# Nanobody variants against the ribonuclease P protein component from Cytophagales

Target sequence: MRHTLPRHERLSSKKLIADLFKRGKAHTHYPIRLIYLPVEELEHHQVLFTVPRRHFKKAVDRNRLKRQMREAYRQHKHLITYKSPGDVHFLLGYIYIARDKNSYQRIETKILESLYRLKK

Starting nanobody (VHH), numbered sequentially along the chain: EVQLVESGGGLVQPGGSLRLSCAASGRTFSNYDMGWFRQAPGQEREFVALIDTTDDEKDYSDSAKGRFTISRDNAKNTVYLQMNSLKPEDTGVYFCAAFDPRDPYGEYWGQGTQVTVSS

Here is the predicted structure of the unmutated complex.
Amino acid sequence: MRHTLPRHERLSSKKLIADLFKRGKAHTHYPIRLIYLPVEELEHHQVLFTVPRRHFKKAVDRNRLKRQMREAYRQHKHLITYKSPGDVHFLLGYIYIARDKNSYQRIETKILESLYRLKK
Amino acid sequence: EVQLVESGGGLVQPGGSLRLSCAASGRTFSNYDMGWFRQAPGQEREFVALIDTTDDEKDYSDSAKGRFTISRDNAKNTVYLQMNSLKPEDTGVYFCAAFDPRDPYGEYWGQGTQVTVSS
Repeated sequence: MRHTLPRHERLSSKKLIADLFKRGKAHTHYPIRLIYLPVEELEHHQVLFTVPRRHFKKAVDRNRLKRQMREAYRQHKHLITYKSPGDVHFLLGYIYIARDKNSYQRIETKILESLYRLKK
Repeated sequence: EVQLVESGGGLVQPGGSLRLSCAASGRTFSNYDMGWFRQAPGQEREFVALIDTTDDEKDYSDSAKGRFTISRDNAKNTVYLQMNSLKPEDTGVYFCAAFDPRDPYGEYWGQGTQVTVSS
């Protein structure tokens, strides 16, 4: 199975990001919080990853955690990939809410749980 | 803001049970994810259990699964942690936490209640 995260699947639109955080619903699988918003006209899922600066002062730590979340999502996003016409796609915001570094394995497990919950 | 007050801690023998309560006041309790964390002296605060606001979905640490149960009563603005089959390793200060699901900085903590599991 291909495990890519192309640019069109990366959420970068300021307007869409504002919509996500204003109207999105949240599922929390500690240390991971997912904010999600279904959008009918969206052609692909779009995802962002954030690590709050006040929890981690060093950029290297924030970038490592973002990379770990992104890799976990990339490996498992097939669980929510739909091929039917009229399928709804999501804006997704993954937030690392813990103040300590968790292992990749725990991050991956919680990302996987979040995707399973969305699939329902 | 949300104010959280834990109660129900105490001394218990291994194998025993305790029920912790966390009373919330201030903002509407039902809008927040609620969780329990614990901290032994000299250790980092660790996750125990969380109940989210969306679907009563519950999440547990590996050490809590099968022994602890989180629940909430929105009418009483109270979250509970039922702890069964307690072990000395469960000793610590137990904190109640409330998390705003739309704000990564929106977190509130109680002052904690001591749980001691010793023979």

All structures and binding outcomes were computed, and none was measured.

## 1. L50V

In the L50V variant, predicted recognition of the target was essentially intact. Binder L50, in CDR2, lay against T28 on a target strand, and the shorter valine kept that contact, although binder D59 lost its hydrogen bond to the backbone of target Y30. A smaller aliphatic side chain apparently sufficed here. The starting design remained the incumbent.

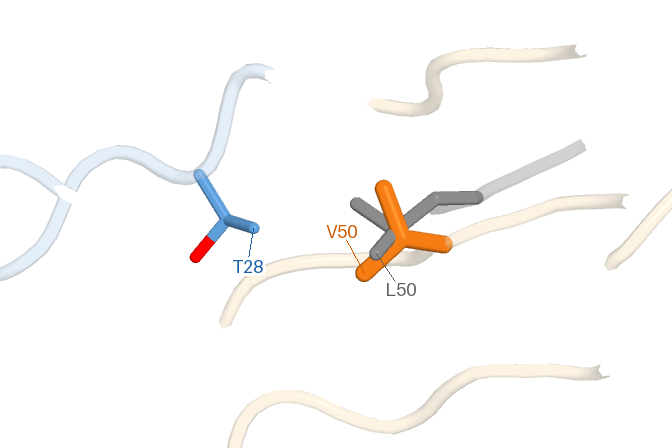
L50V beside target T28, with the old side chain in gray, the new one in orange and target residues in blue. In every panel, a dashed line is a polar contact in that particular model; the text counts only contacts that most of the models share.

## 2. D33P

Model output for D33P indicated impaired binding. The CDR1 aspartate had formed a hydrogen bond with target T28, and the variant yielded no reliable complex. Proline cannot make that side-chain bond and also restricts the backbone, either of which could have mattered. D33 was kept.

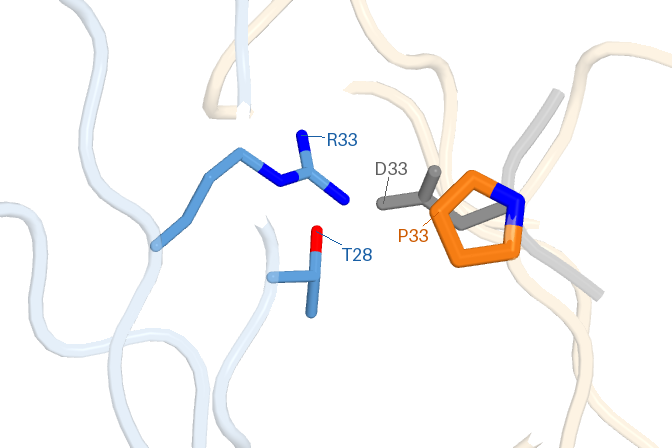
D33P with target T28 and R33.

## 3. D52E

Versus the incumbent, D52E was predicted to bind worse. Binder D52, in CDR2, had formed a salt bridge with R117 on a target helix, whereas the variant could not be placed with confidence. Glutamate preserves the charge, so its extra length was the likelier problem. The change was discarded.

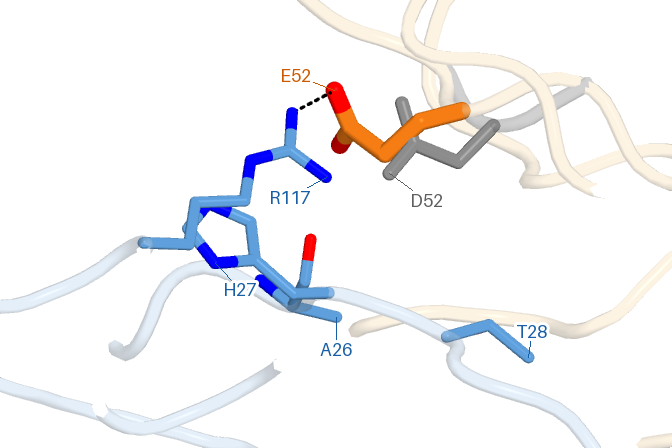
D52E with target A26, H27, T28 and R117.

## 4. D59K

For the binder in complex with the target, D59K was a predicted affinity-reducing change. The CDR2 aspartate had hydrogen-bonded to the backbone of target Y30 and paired with target K110, despite lying near the like-charged E113. No dependable binding mode emerged with lysine. Repulsion from K110 may have outweighed any attraction to E113, and D59 was retained.

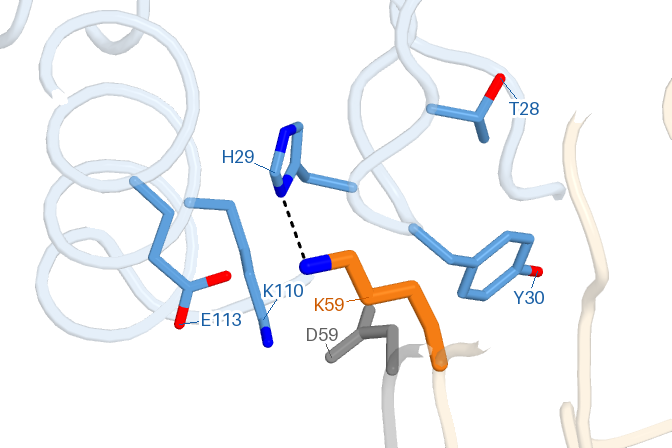
D59K with target T28, H29, Y30, K110 and E113.

## 5. F99W

In the F99W variant, predicted recognition of the target was better. The CDR3 phenylalanine had only grazed target R33, whereas tryptophan packed against target T28, R33 and I97. Its larger ring system probably filled space that phenylalanine could not reach.

The binder also shifted. Its D33 exchanged a hydrogen bond with the target T28 side chain for one with the backbone and gained a salt bridge to target R117. Framework F47 met target R106, binder L50 drew away from T28, and framework E44 left the vicinity of the like-charged target D100. F99W became the incumbent.

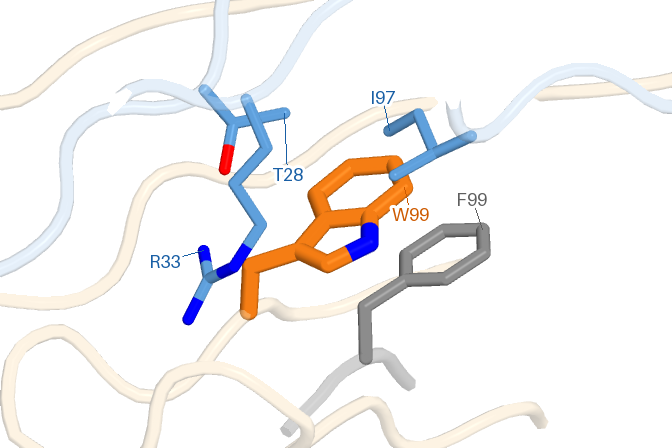
F99W with target T28, R33 and I97.

## 6. D100E

Model output for D100E pointed to impaired binding. Both residues at this CDR3 position made a backbone hydrogen bond to target R33, but with glutamate the binder moved. Binder D33 lost target R117 and the T28 backbone, engaging R33 and the T28 side chain instead, and binder L50 returned to T28. The longer side chain may have disturbed the arrangement adopted with W99. It was not carried forward.

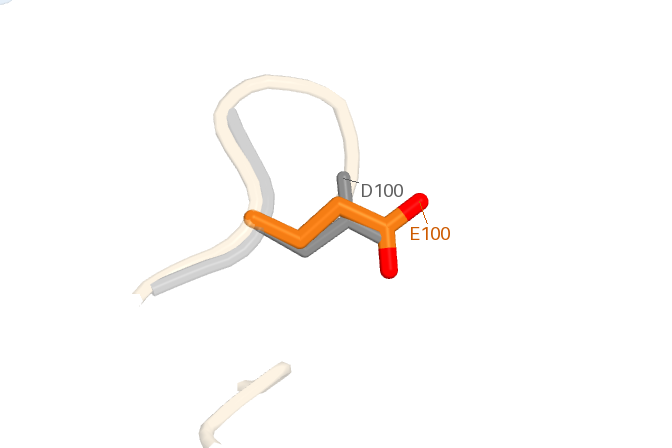
D100E, with the old binder laid onto the new pose and no target residue close enough to be drawn.

## 7. D55T

Relative to the incumbent, D55T was expected to bind worse. Binder D55, in CDR2, had only brushed target K120, and threonine made no persistent contact. Nearby, target R117 lost its salt bridge with binder D33, its packing with D52 and its hydrogen bond with T53. The aspartate may have helped organize this acidic patch around the arginine, and it was kept.

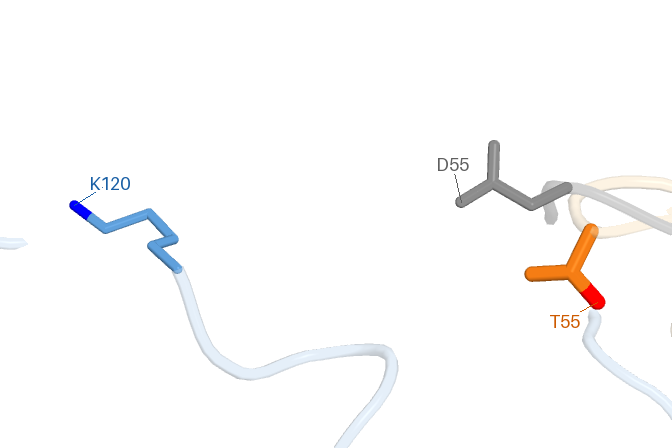
D55T with target K120.

## 8. Y105L

Y105L was computed to be an affinity-reducing change. The CDR3 tyrosine had rested against F21 on a target helix. Leucine instead lay against target P52 and made a backbone hydrogen bond to target R54. The binder shifted, separating its D33 from target R117 and the T28 backbone, and its F47 from target R106. Aromatic contact with F21 plausibly helped hold the incumbent's orientation, and Y105 stayed.

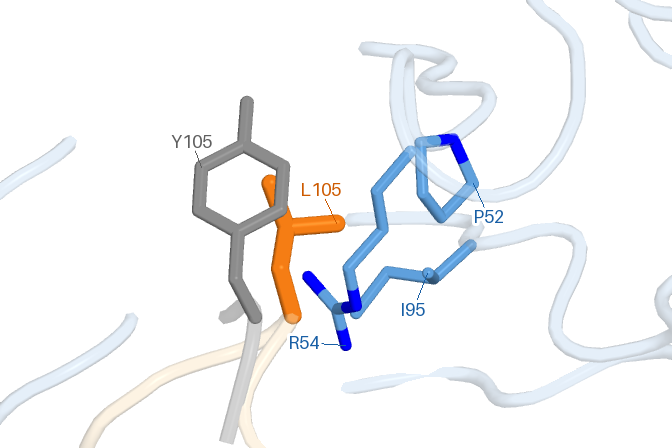
Y105L with target P52, R54 and I95, the old binder laid onto the new pose.

## 9. T54F

In the T54F variant, modelled recognition of the target was poorer. The CDR2 threonine had hydrogen-bonded to target R117 and contacted both R117 and K120. Phenylalanine, bulkier and without a hydroxyl, lay against target K25 and H27 instead. The binder slid toward its starting arrangement, losing its D33 salt bridge and bringing its E44 back near target D100. The new packing apparently did not compensate, and the change was dropped.

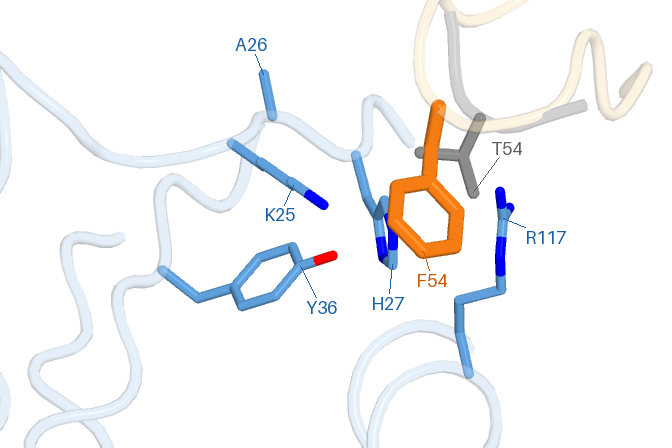
T54F with target K25, A26, H27, Y36 and R117, the old binder laid onto the new pose.

## 10. D103E

Model output for D103E showed impaired binding. Binder D103, in CDR3, had made a backbone hydrogen bond to target R33, whereas glutamate held no stable contact. The binder moved much as with D100E, its D33 switching from target R117 to R33. Because the lost bond came from the backbone, the short aspartate may have served to shape the loop. The incumbent was unchanged.

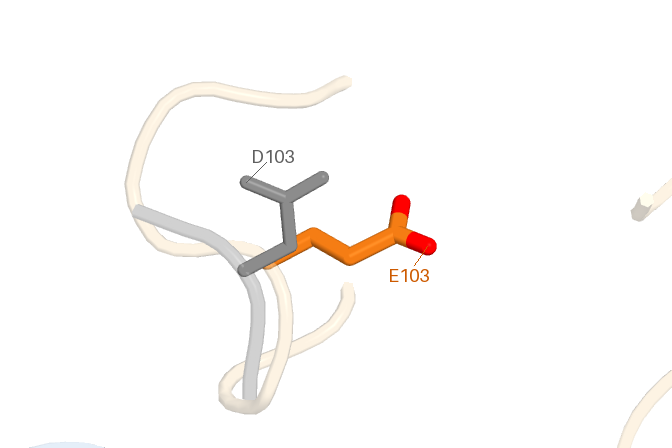
D103E, with the old binder laid onto the new pose and no target residue near enough to be shown.

## 11. G106S

Against the incumbent, G106S was predicted to bind worse. The CDR3 glycine had marginal contact with target R33, and serine had equally marginal contact with target R54. The binder shifted, and its D33 again left target R117 and the T28 backbone. The local contacts explained little, but glycine may have allowed a loop conformation less accessible to serine. G106 was retained.

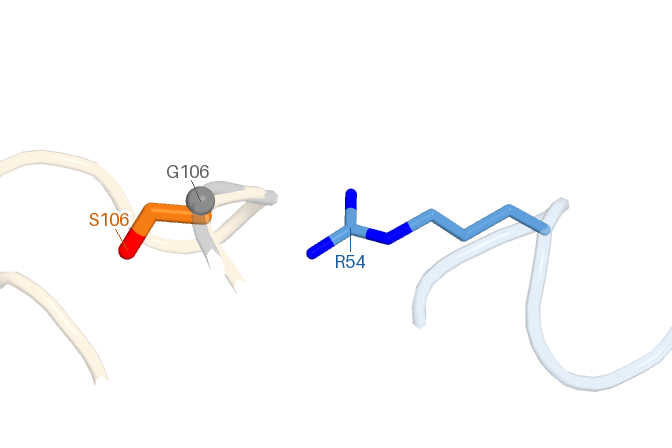
G106S with target R54, the old binder laid onto the new pose.

## 12. L50R

In the modelled complex, L50R was a strongly affinity-reducing change. In the incumbent, binder L50 only skimmed target T28 and Y30, and with arginine no credible complex was obtained. Since valine had been tolerated in the starting design, the likely difficulty was fitting a long, positively charged side chain against a target surface already rich in basic residues. Leucine was kept.

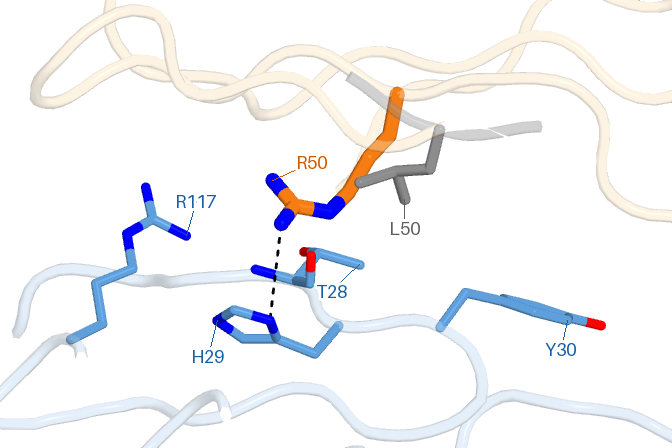
L50R with target T28, H29, Y30 and R117.

## 13. P104A

In the P104A variant, predicted recognition of the target was better. At this CDR3 position, proline and alanine both packed against target F21 and I35 and made a backbone hydrogen bond to target R33. The contacts therefore did not explain the gain. Removing the proline ring may have let the loop settle while preserving a small nonpolar contact. F99W+P104A became the incumbent.

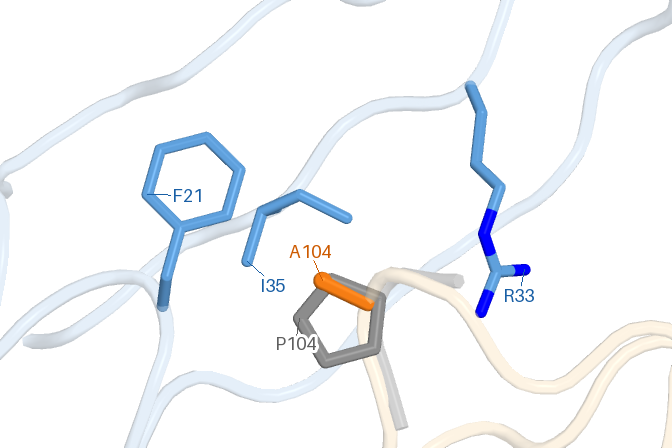
P104A with target F21, R33 and I35.

## 14. D103Q

Model output for D103Q indicated severely impaired binding. The backbone hydrogen bond from binder D103 to target R33 disappeared, and glutamine found no lasting partner. The binder shifted, with its D33 once more turning from target R117 to R33. Both longer replacements at position 103 thus disrupted the same interactions. Loss of charge may have added to the penalty here, although the two were tested in different backgrounds. D103 stayed.

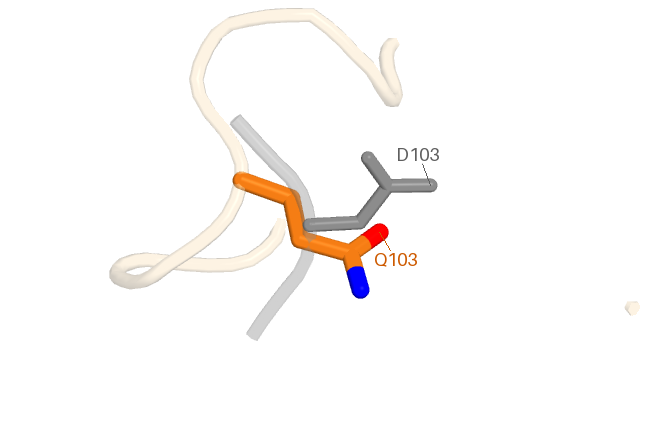
D103Q, with the old binder laid onto the new pose and no target residue within drawing range.

## 15. P101T

Versus the incumbent, P101T was predicted to bind better. Threonine preserved the backbone-to-backbone hydrogen bond between this CDR3 position and A26 on a target strand. Elsewhere, binder T54 lost its hydrogen bond and packing with target R117, so the contacts did not account for the improvement. A less constrained backbone may have paired more comfortably with the strand. F99W+P104A+P101T became the incumbent.

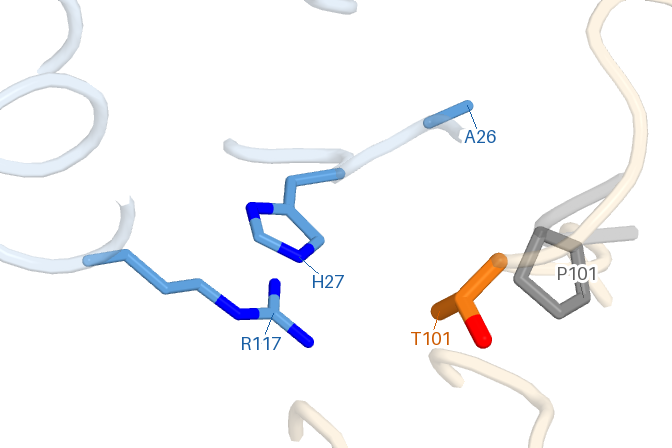
P101T with target A26, H27 and R117.

## 16. D52N

D52N was predicted to be a roughly affinity-neutral change. Asparagine stayed against target R117 but could not form the aspartate's salt bridge. Binder T54 replaced T53 as a hydrogen-bond partner of R117, and binder D55 gained a salt bridge with target K120, which may have offset the loss. Together with D52E in the starting design, this suggested that length mattered more than charge here. The incumbent was retained.

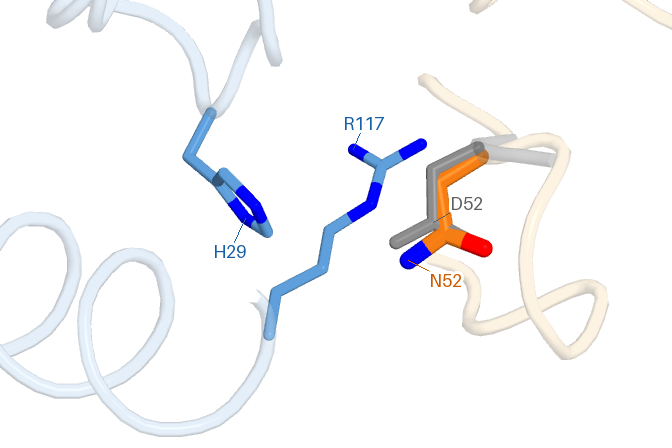
D52N with target H29 and R117.

## Final design and target preferences

The best design overall was F99W+P101T+P104A, with all of its changes in CDR3. It was predicted to bind far better than the starting nanobody, and its interface was modelled with confidence.

Final sequence: EVQLVESGGGLVQPGGSLRLSCAASGRTFSNYDMGWFRQAPGQEREFVALIDTTDDEKDYSDSAKGRFTISRDNAKNTVYLQMNSLKPEDTGVYFCAAWDTRDAYGEYWGQGTQVTVSS

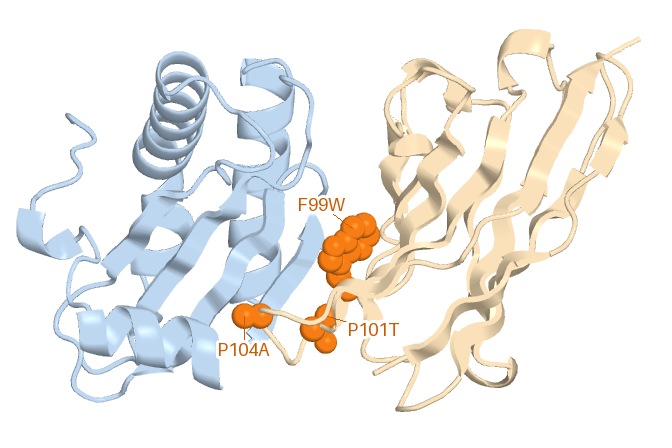
The whole final complex, with the target in pale blue, the binder in pale orange and the side chains that differ from the start as orange spheres.

The predictions favored a CDR3 anchored by a large aromatic residue, binder W99, against target T28, R33 and I97. The following stretch bound largely through its backbone, with binder 101 meeting target A26 and binder 100, 103 and 104 meeting target R33. Threonine at 101 and alanine at 104 were preferred to proline, while short aspartates suited 100 and 103 and glycine suited 106. Binder A104 covered target F21 and I35, and the aromatic Y105 also lay on F21. Framework F37 and F47 contacted target Y30 but were never varied.

Around the target's basic helical residues, the predictions favored short acidic or polar side chains. Binder D33, D52 and T53 engaged target R117, and binder D59 paired with target R106 and K110. Asparagine was acceptable at binder position 52, aspartate was preferred to threonine at 55, and leucine or valine served at 50.

The changes to avoid, by these predictions, were positive charge at binder 50 or 59, longer side chains at 52, 100 or 103, proline at 33, a bulky ring at 54, loss of the aromatic ring at 105 and serine at 106. Poorer variants that still gave a defined complex consistently lost the salt bridge between binder D33 and target R117, making it a useful sign of the favored arrangement.